Student: The binder covers a stretch of strands, loops and helix on a sporulation protein from Bacillota. Here is that target: MGGLKDKAELLADRLELPPDALAGAVKLTVNGRRRVLIENHCGIITYEDTVIAVDCGGMKAVIRGDELTLGAMDKQDMLITGRILSIEFE

And here is the starting design, a 66-residue minibinder: MSKYKYYYIFYRNKNGEIFEELIKVPRDGQISSSVILDIWELLKENDGLFMQIDEEEAKEIEAELQ

Modelled complex:
């Protein structure tokens, strides 16, 4: 397991993405208060235990909570885990 | 009860060279904000990924890297 294809497959499995997900617009999927998947992000702006801000192309998503961490990230997708208290768009 | 959290970075630069890195931080610690932003800059420019892994996965990766 040494190629980019194998690593991309590992990440896709970890994110539980469908194989035919549409590229394009930003999409946030919130599972309970523990997990936010952000598809088609434009990067991370702020990274702290209590706040993570993500560029979503013309707006930003501000996730506030406790014990927030970046569980996974590539060019297109980002997984944030922890105890989520609020999500704001600015 | 692991004493650490583990993170894995994999990317391929434009010359096709593969870089892999394992980051471990204390269980009650955090990767610094500046490191996360640097990782995003790498992934923005290169194909790759960053993800949290467990200790068993970290041991497997360390064995492969030798």

How do they meet?

Tutor: The binder's third strand pairs with the target's backbone at G71 and M73, while its first helix lies across the target's I44, Y47, L70 and M73. Every structure and effect on binding we discuss comes from computation, not experiment.

Student: Is swapping the binder's F to M at position 10 and D to L at position 47 harmful or helpful?

Tutor: Neither; the prediction is roughly neutral. Methionine keeps phenylalanine's contacts with the target's G3, L4 and K7. Leucine still touches target L4 but gives up the salt bridge to K75, suggesting that bridge is dispensable here. The start remains the running best.

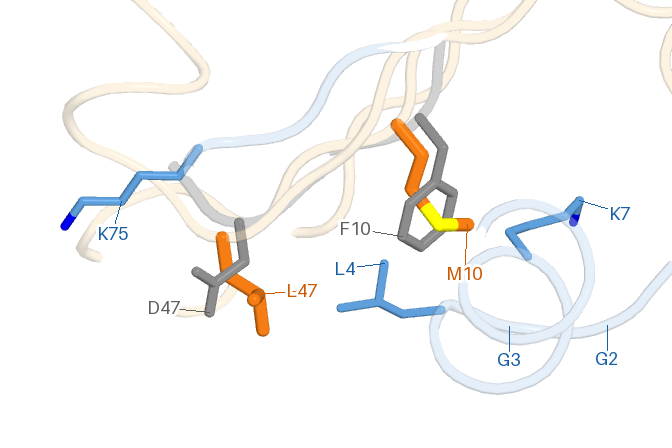
F to M at position 10 and D to L at position 47 near target L4, K7 and K75, with old side chains gray, new ones orange and target residues blue. Only one of the repeated predictions is pictured each time, with dashes for its possible hydrogen bonds; a bond that most other predictions lack is treated as absent in the text.

Student: Should we expect improvement from F to Y at position 10, L to F at 37, L to G at 43 and M to L at 51?

Tutor: No, expect a decline. Binder positions 37 and 51 reach more of the target, but glycine abandons target M73, tyrosine loses G3 and K7, and salt bridges to K7 and K75 disappear. Those losses may outweigh the gains.

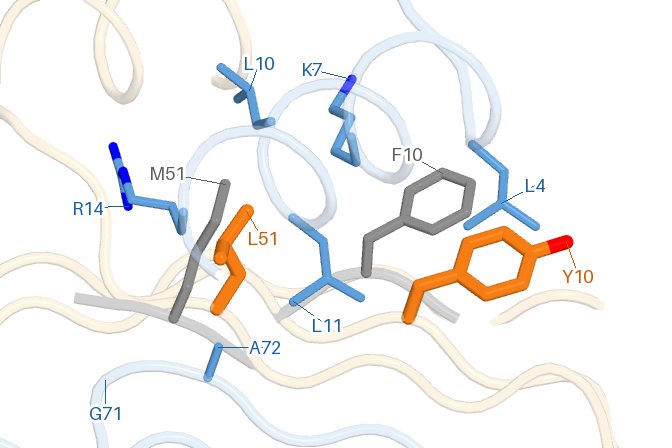
M to L at position 51 and F to Y at position 10 near target L4, L10, L11 and A72.

Student: Would F to L at position 10 with L to D at 43 outcompete the running best?

Tutor: No, it is predicted to lose badly. Position 10 lets go of target G3 and K7. Aspartate puts a charge where leucine covered the target's nonpolar M73, a plausible mismatch, though neither swap is tested alone.

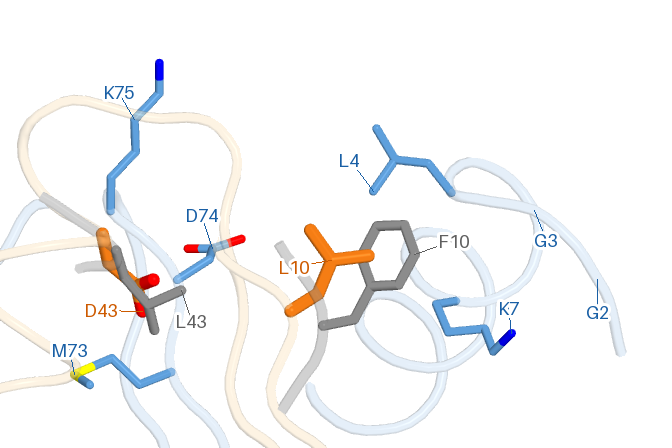
F to L at position 10 and L to D at position 43 near target L4, K7 and M73.

Student: Does L to V at position 49 with Q to W at 52 impair binding?

Tutor: No, predicted binding is left intact. The shorter valine withdraws from target K7 and L11. Tryptophan keeps the hydrogen bond to target G71, which is made between backbones and may therefore tolerate a different side chain.

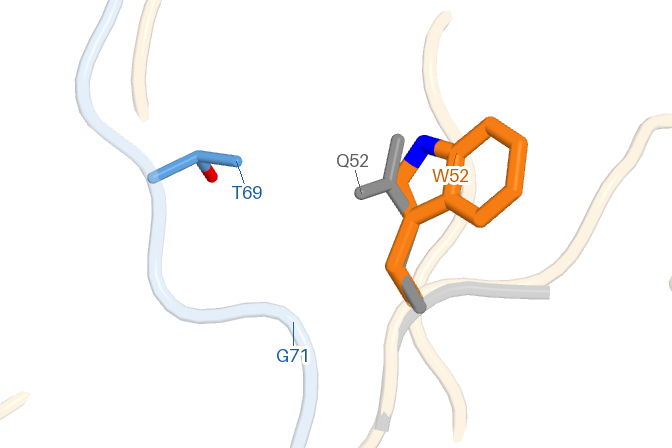
Q to W at position 52 near target T69 and G71.

Student: Is the variant with L to M at position 37 and N to D at 46 a weaker or stronger partner?

Tutor: Apparently neither, as modelled. Methionine extends beyond target I44 to I45 and T46, while the binder's W40 slips off I44. Position 46 only grazes target K75 either way.

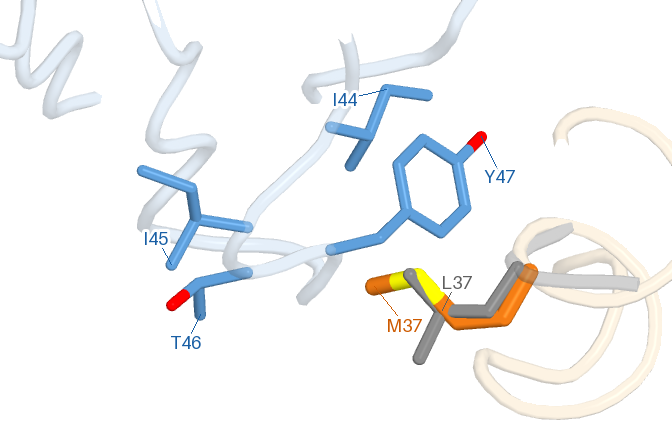
L to M at position 37 near target I44, I45 and T46.

Student: Would Q to L at position 30, L to V at 49, M to L at 51 and I to D at 53 leave binding unaffected?

Tutor: No, predicted binding drops. The binder's Q30 hydrogen-bonds to target Y47, D49 and the L68 backbone, which leucine's side chain cannot do. That may contribute, but salt bridges to target K7 and R14 also vanish.

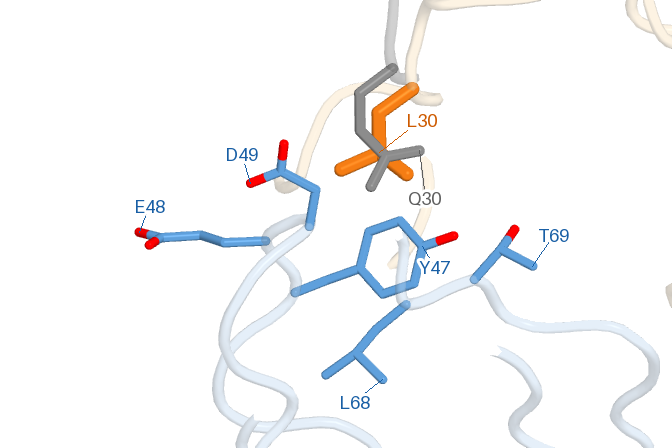
Q to L at position 30 near target Y47, D49 and L68.

Student: Is S to Q at position 33 with L to I at 49 harmful or helpful?

Tutor: Helpful, by prediction, and both swaps enter the running best. Serine hardly reaches target Y47, whereas the longer glutamine rests against T46 and Y47 and hydrogen-bonds to the Y47 backbone. Isoleucine retains leucine's contacts with target K7 and L11. Glutamine's reach offers an explanation, but the pair shares the credit.

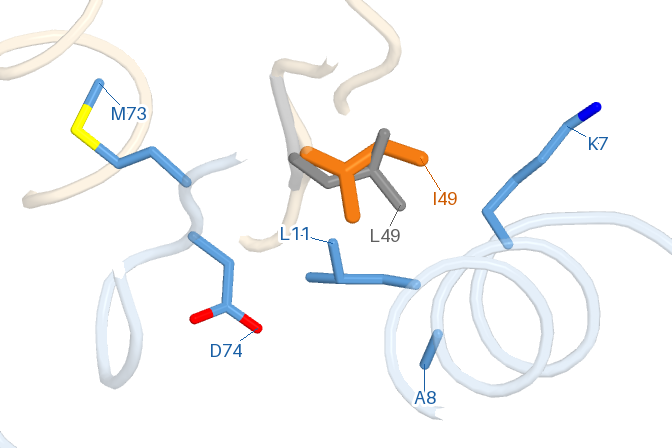
L to I at position 49 near target K7 and L11.

Student: If we add D to E at position 47 and F to L at 50, should the binder improve?

Tutor: No, expect no meaningful change. Glutamate loses target L4 and the K75 salt bridge. Leucine gives up side-chain contact with target M73, but still covers L70 and keeps the backbone bond to M73, which seems sufficient.

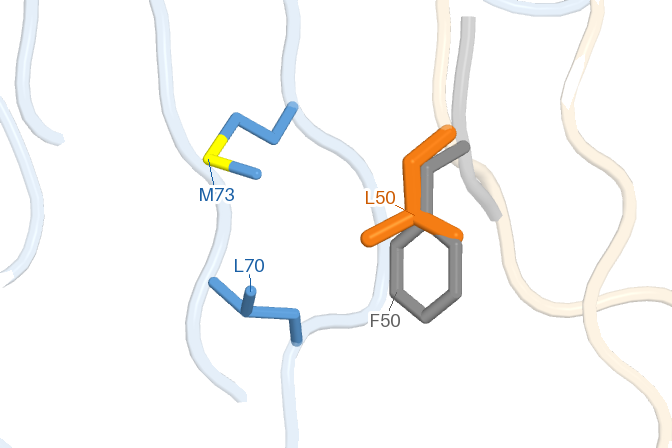
F to L at position 50 near target L70 and M73.

Student: Would Q to R at position 33, D to N at 47, F to S at 50 and M to F at 51 outcompete the running best?

Tutor: No, it is expected to fall far behind. The binder cannot be placed reliably, so its new contacts are unknown. Small, polar serine may be a poor cover for the target's L70 and M73.

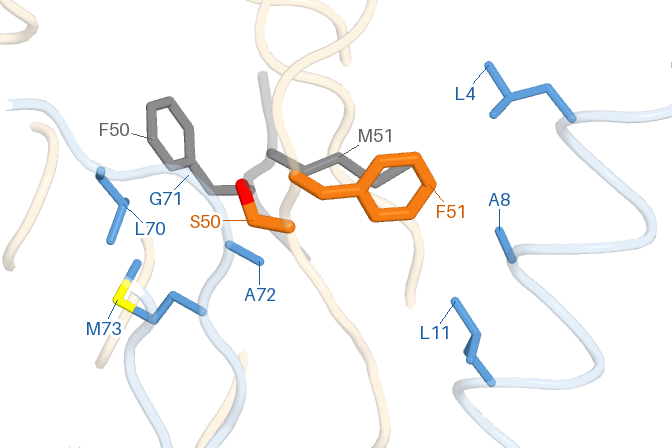
M to F at position 51 and F to S at position 50 near target L70, A72 and M73.

Student: Do N to K at position 15, K to R at 44, F to L at 50 and E to R at 60 impair binding?

Tutor: No, they improve predicted binding, and all four join the running best. The contacts hardly explain why. Binder positions 15 and 60 have no stable contact, 44 still just brushes target K75, and leucine 50 sits as it does in the earlier neutral variant. The binder's I49 does gain target D74, and added positive charge might help.

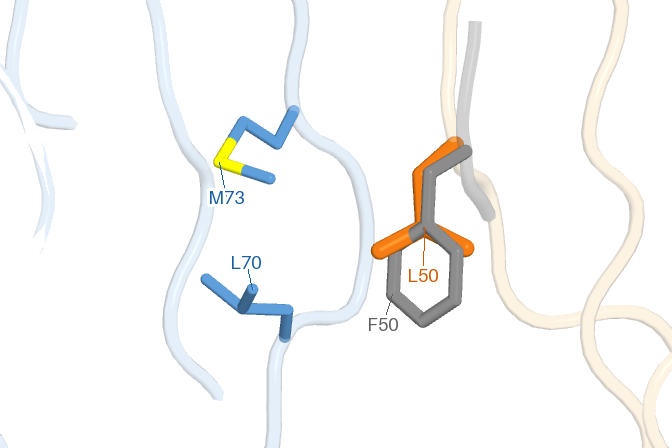
F to L at position 50 beside target L70 and M73.

Student: Do F to I at position 10, Q to P at 30, Q to H at 33 and R to K at 44 make a weaker or stronger partner?

Tutor: Much weaker, the prediction says. Proline loses the hydrogen bonds to target Y47 and L68, and histidine bonds to the target's backbone at I45 instead of Y47. Disrupting this polar cluster probably outweighs isoleucine's new contact with target L4.

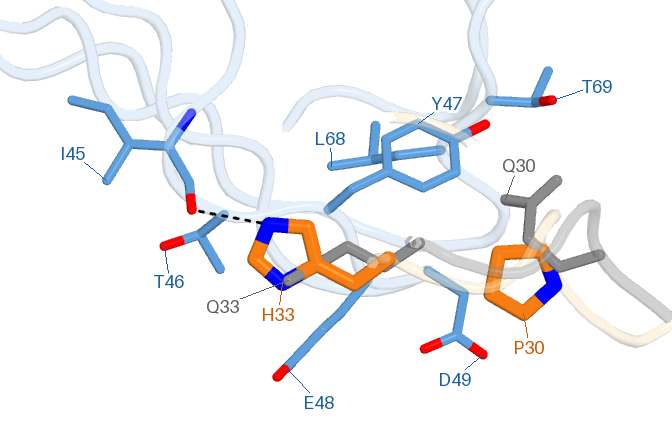
Q to P at position 30 and Q to H at position 33 near target I45, Y47 and L68.

Student: Is it true that S to A at position 32 and D to K at 38 would leave binding unaffected?

Tutor: Yes, computed binding is essentially unaffected. Neither position holds a lasting contact before or after. Extra positive charge, then, does not automatically help.

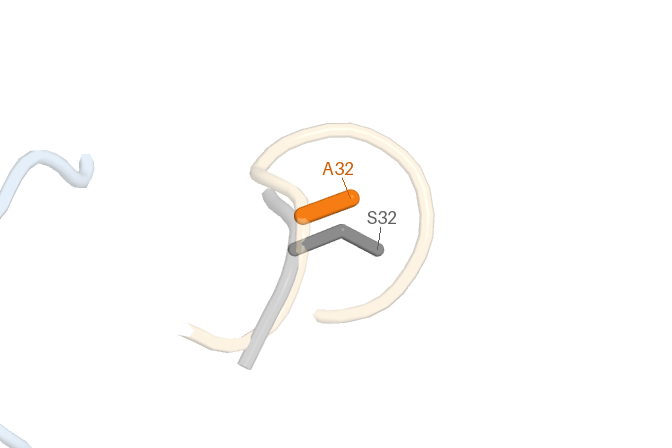
S to A at position 32, with no target residue close enough to draw.

Student: Are R to N at position 12, E to A at 20, E to R at 64 and L to F at 65 harmful or helpful?

Tutor: Harmful, as modelled. None of these residues, old or new, steadily touches the target, so contacts do not explain the decline. An effect on the binder's own fold is possible.

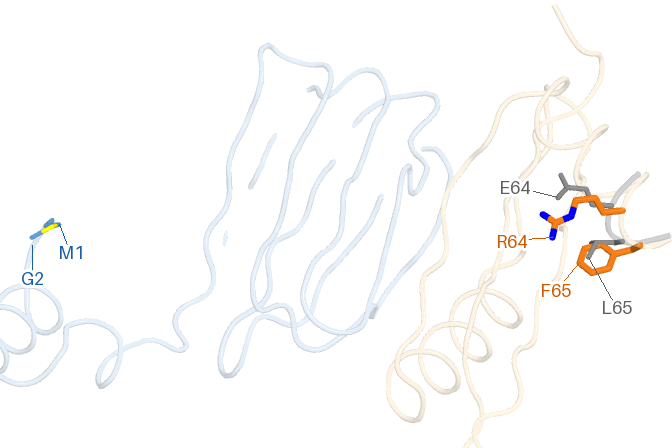
E to R at position 64 and L to F at position 65 near target M1 and G2.

Student: Should we expect improvement from Y to H at position 8, R to I at 12, Q to L at 33 and I to K at 36?

Tutor: No, expect a steep decline, with no dependable model of the complex. Lysine would bring charge to where isoleucine nestles among target I44, Y47 and L70, and leucine cannot supply glutamine's bond to Y47. Either could hurt.

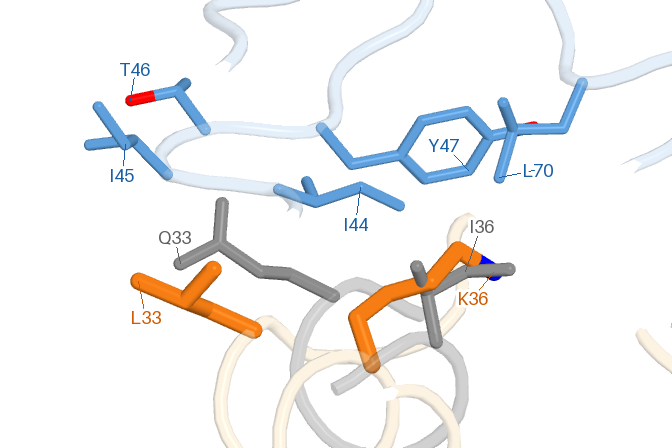
I to K at position 36 and Q to L at position 33 near target I44, Y47 and L70.

Student: Would I to V at position 31, L to R at 50, E to M at 57 and I to M at 61 outcompete the running best?

Tutor: No, it is predicted to lose heavily, and its placement is uncertain. Of the replaced residues, only L50 engages the target substantially. Arginine, like serine earlier, probably suits the target's nonpolar L70 poorly.

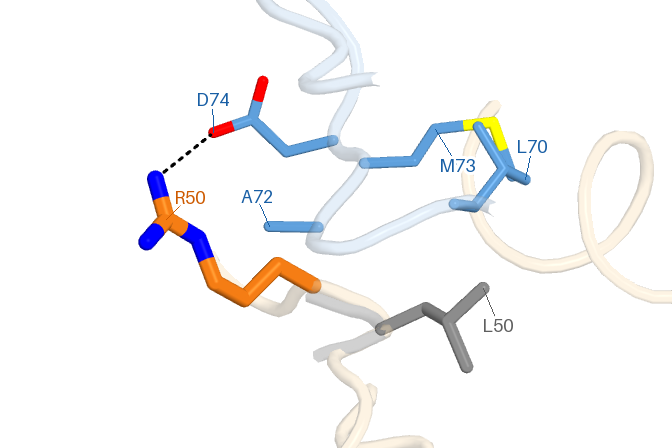
L to R at position 50 near target L70 and M73.

Student: Do Y to L at position 8, Q to F at 30, L to F at 43 and I to L at 53 impair binding?

Tutor: Yes, predicted binding is severely impaired. Binder positions 8 and 43 pick up target K7 and D74 respectively, but position 30 loses its hold on Y47 and L68. This again suggests that glutamine's hydrogen bonds matter.

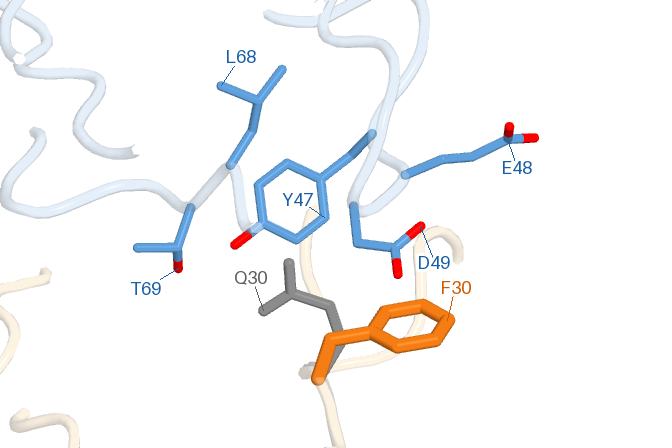
Q to F at position 30 near target Y47 and L68.

Student: Is the variant with E to F at position 20 and I to L at 36 weaker or stronger?

Tutor: Far weaker, it appears from the prediction. Position 20 stays out of steady contact, and leucine meets the same target residues as isoleucine. However, binder L37 loses target I44, and binder L50 loses target L70. Altered branching may unsettle these neighbours, though phenylalanine could also contribute.

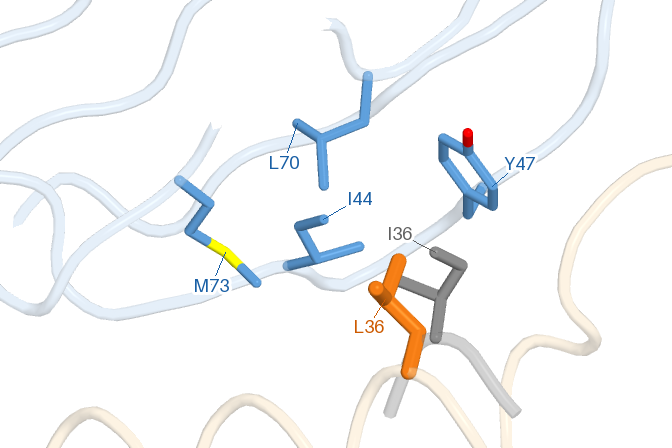
I to L at position 36 near target I44, Y47 and L70.

Student: Would E to M at position 20 and W to M at 40 leave binding unaffected?

Tutor: No, binding is expected to drop. Tryptophan's broad ring spans target H41, C42, G43, M73 and K75. Methionine gains target I44 but loses H41, C42 and K75. Position 20 remains uninvolved at the interface, so reduced coverage is a plausible cause.

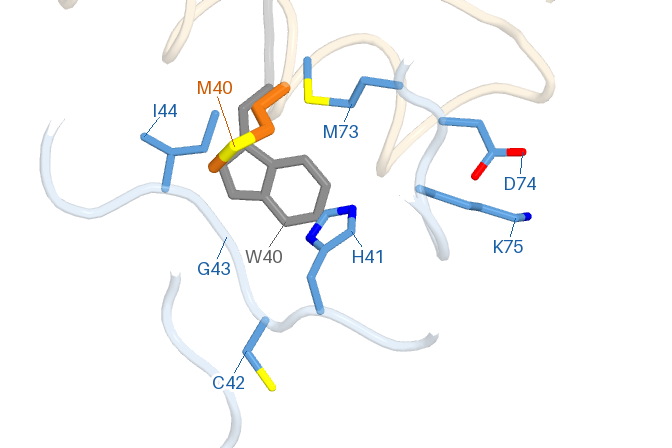
W to M at position 40 near target H41, C42, G43 and M73.

Student: Which design comes out best overall?

Tutor: The one carrying K15, Q33, R44, I49, L50 and R60, which has a confidently modelled interface and is predicted to bind far better than the start: MSKYKYYYIFYRNKKGEIFEELIKVPRDGQISQSVILDIWELLRENDGILMQIDEEEAKRIEAELQ

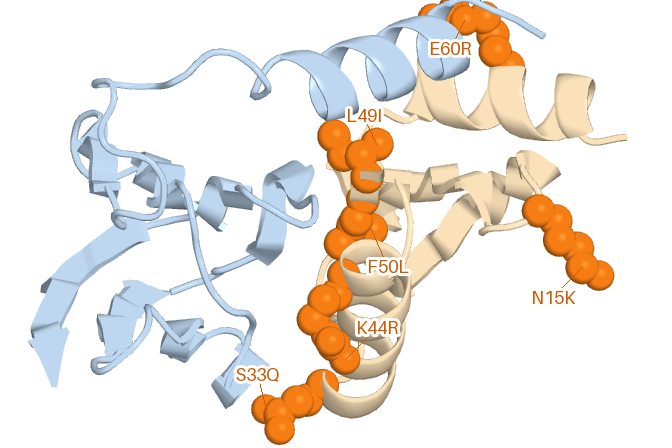
The whole final complex, with the target pale blue, the binder pale orange and side chains that differ from the start as orange spheres.

Student: So what does this target want from a binder?

Tutor: Since the swaps come in groups, individual preferences are inferences. The predictions favor glutamines at binder positions 30 and 33, hydrogen-bonding around target Y47. They favor nonpolar cover over target I44, L70 and M73, supplied by isoleucine at 36, tryptophan at 40, leucine at 43, and leucine or phenylalanine at 50. The backbones of binder positions 50 and 52 pair with the target's strand, while the side chains at 37, 47, 49 and 52 allow some variation. The predictions disfavor variants that replace Q30, reshape I36, shrink W40 or L43, or put polar or charged side chains at 36, 43 or 50.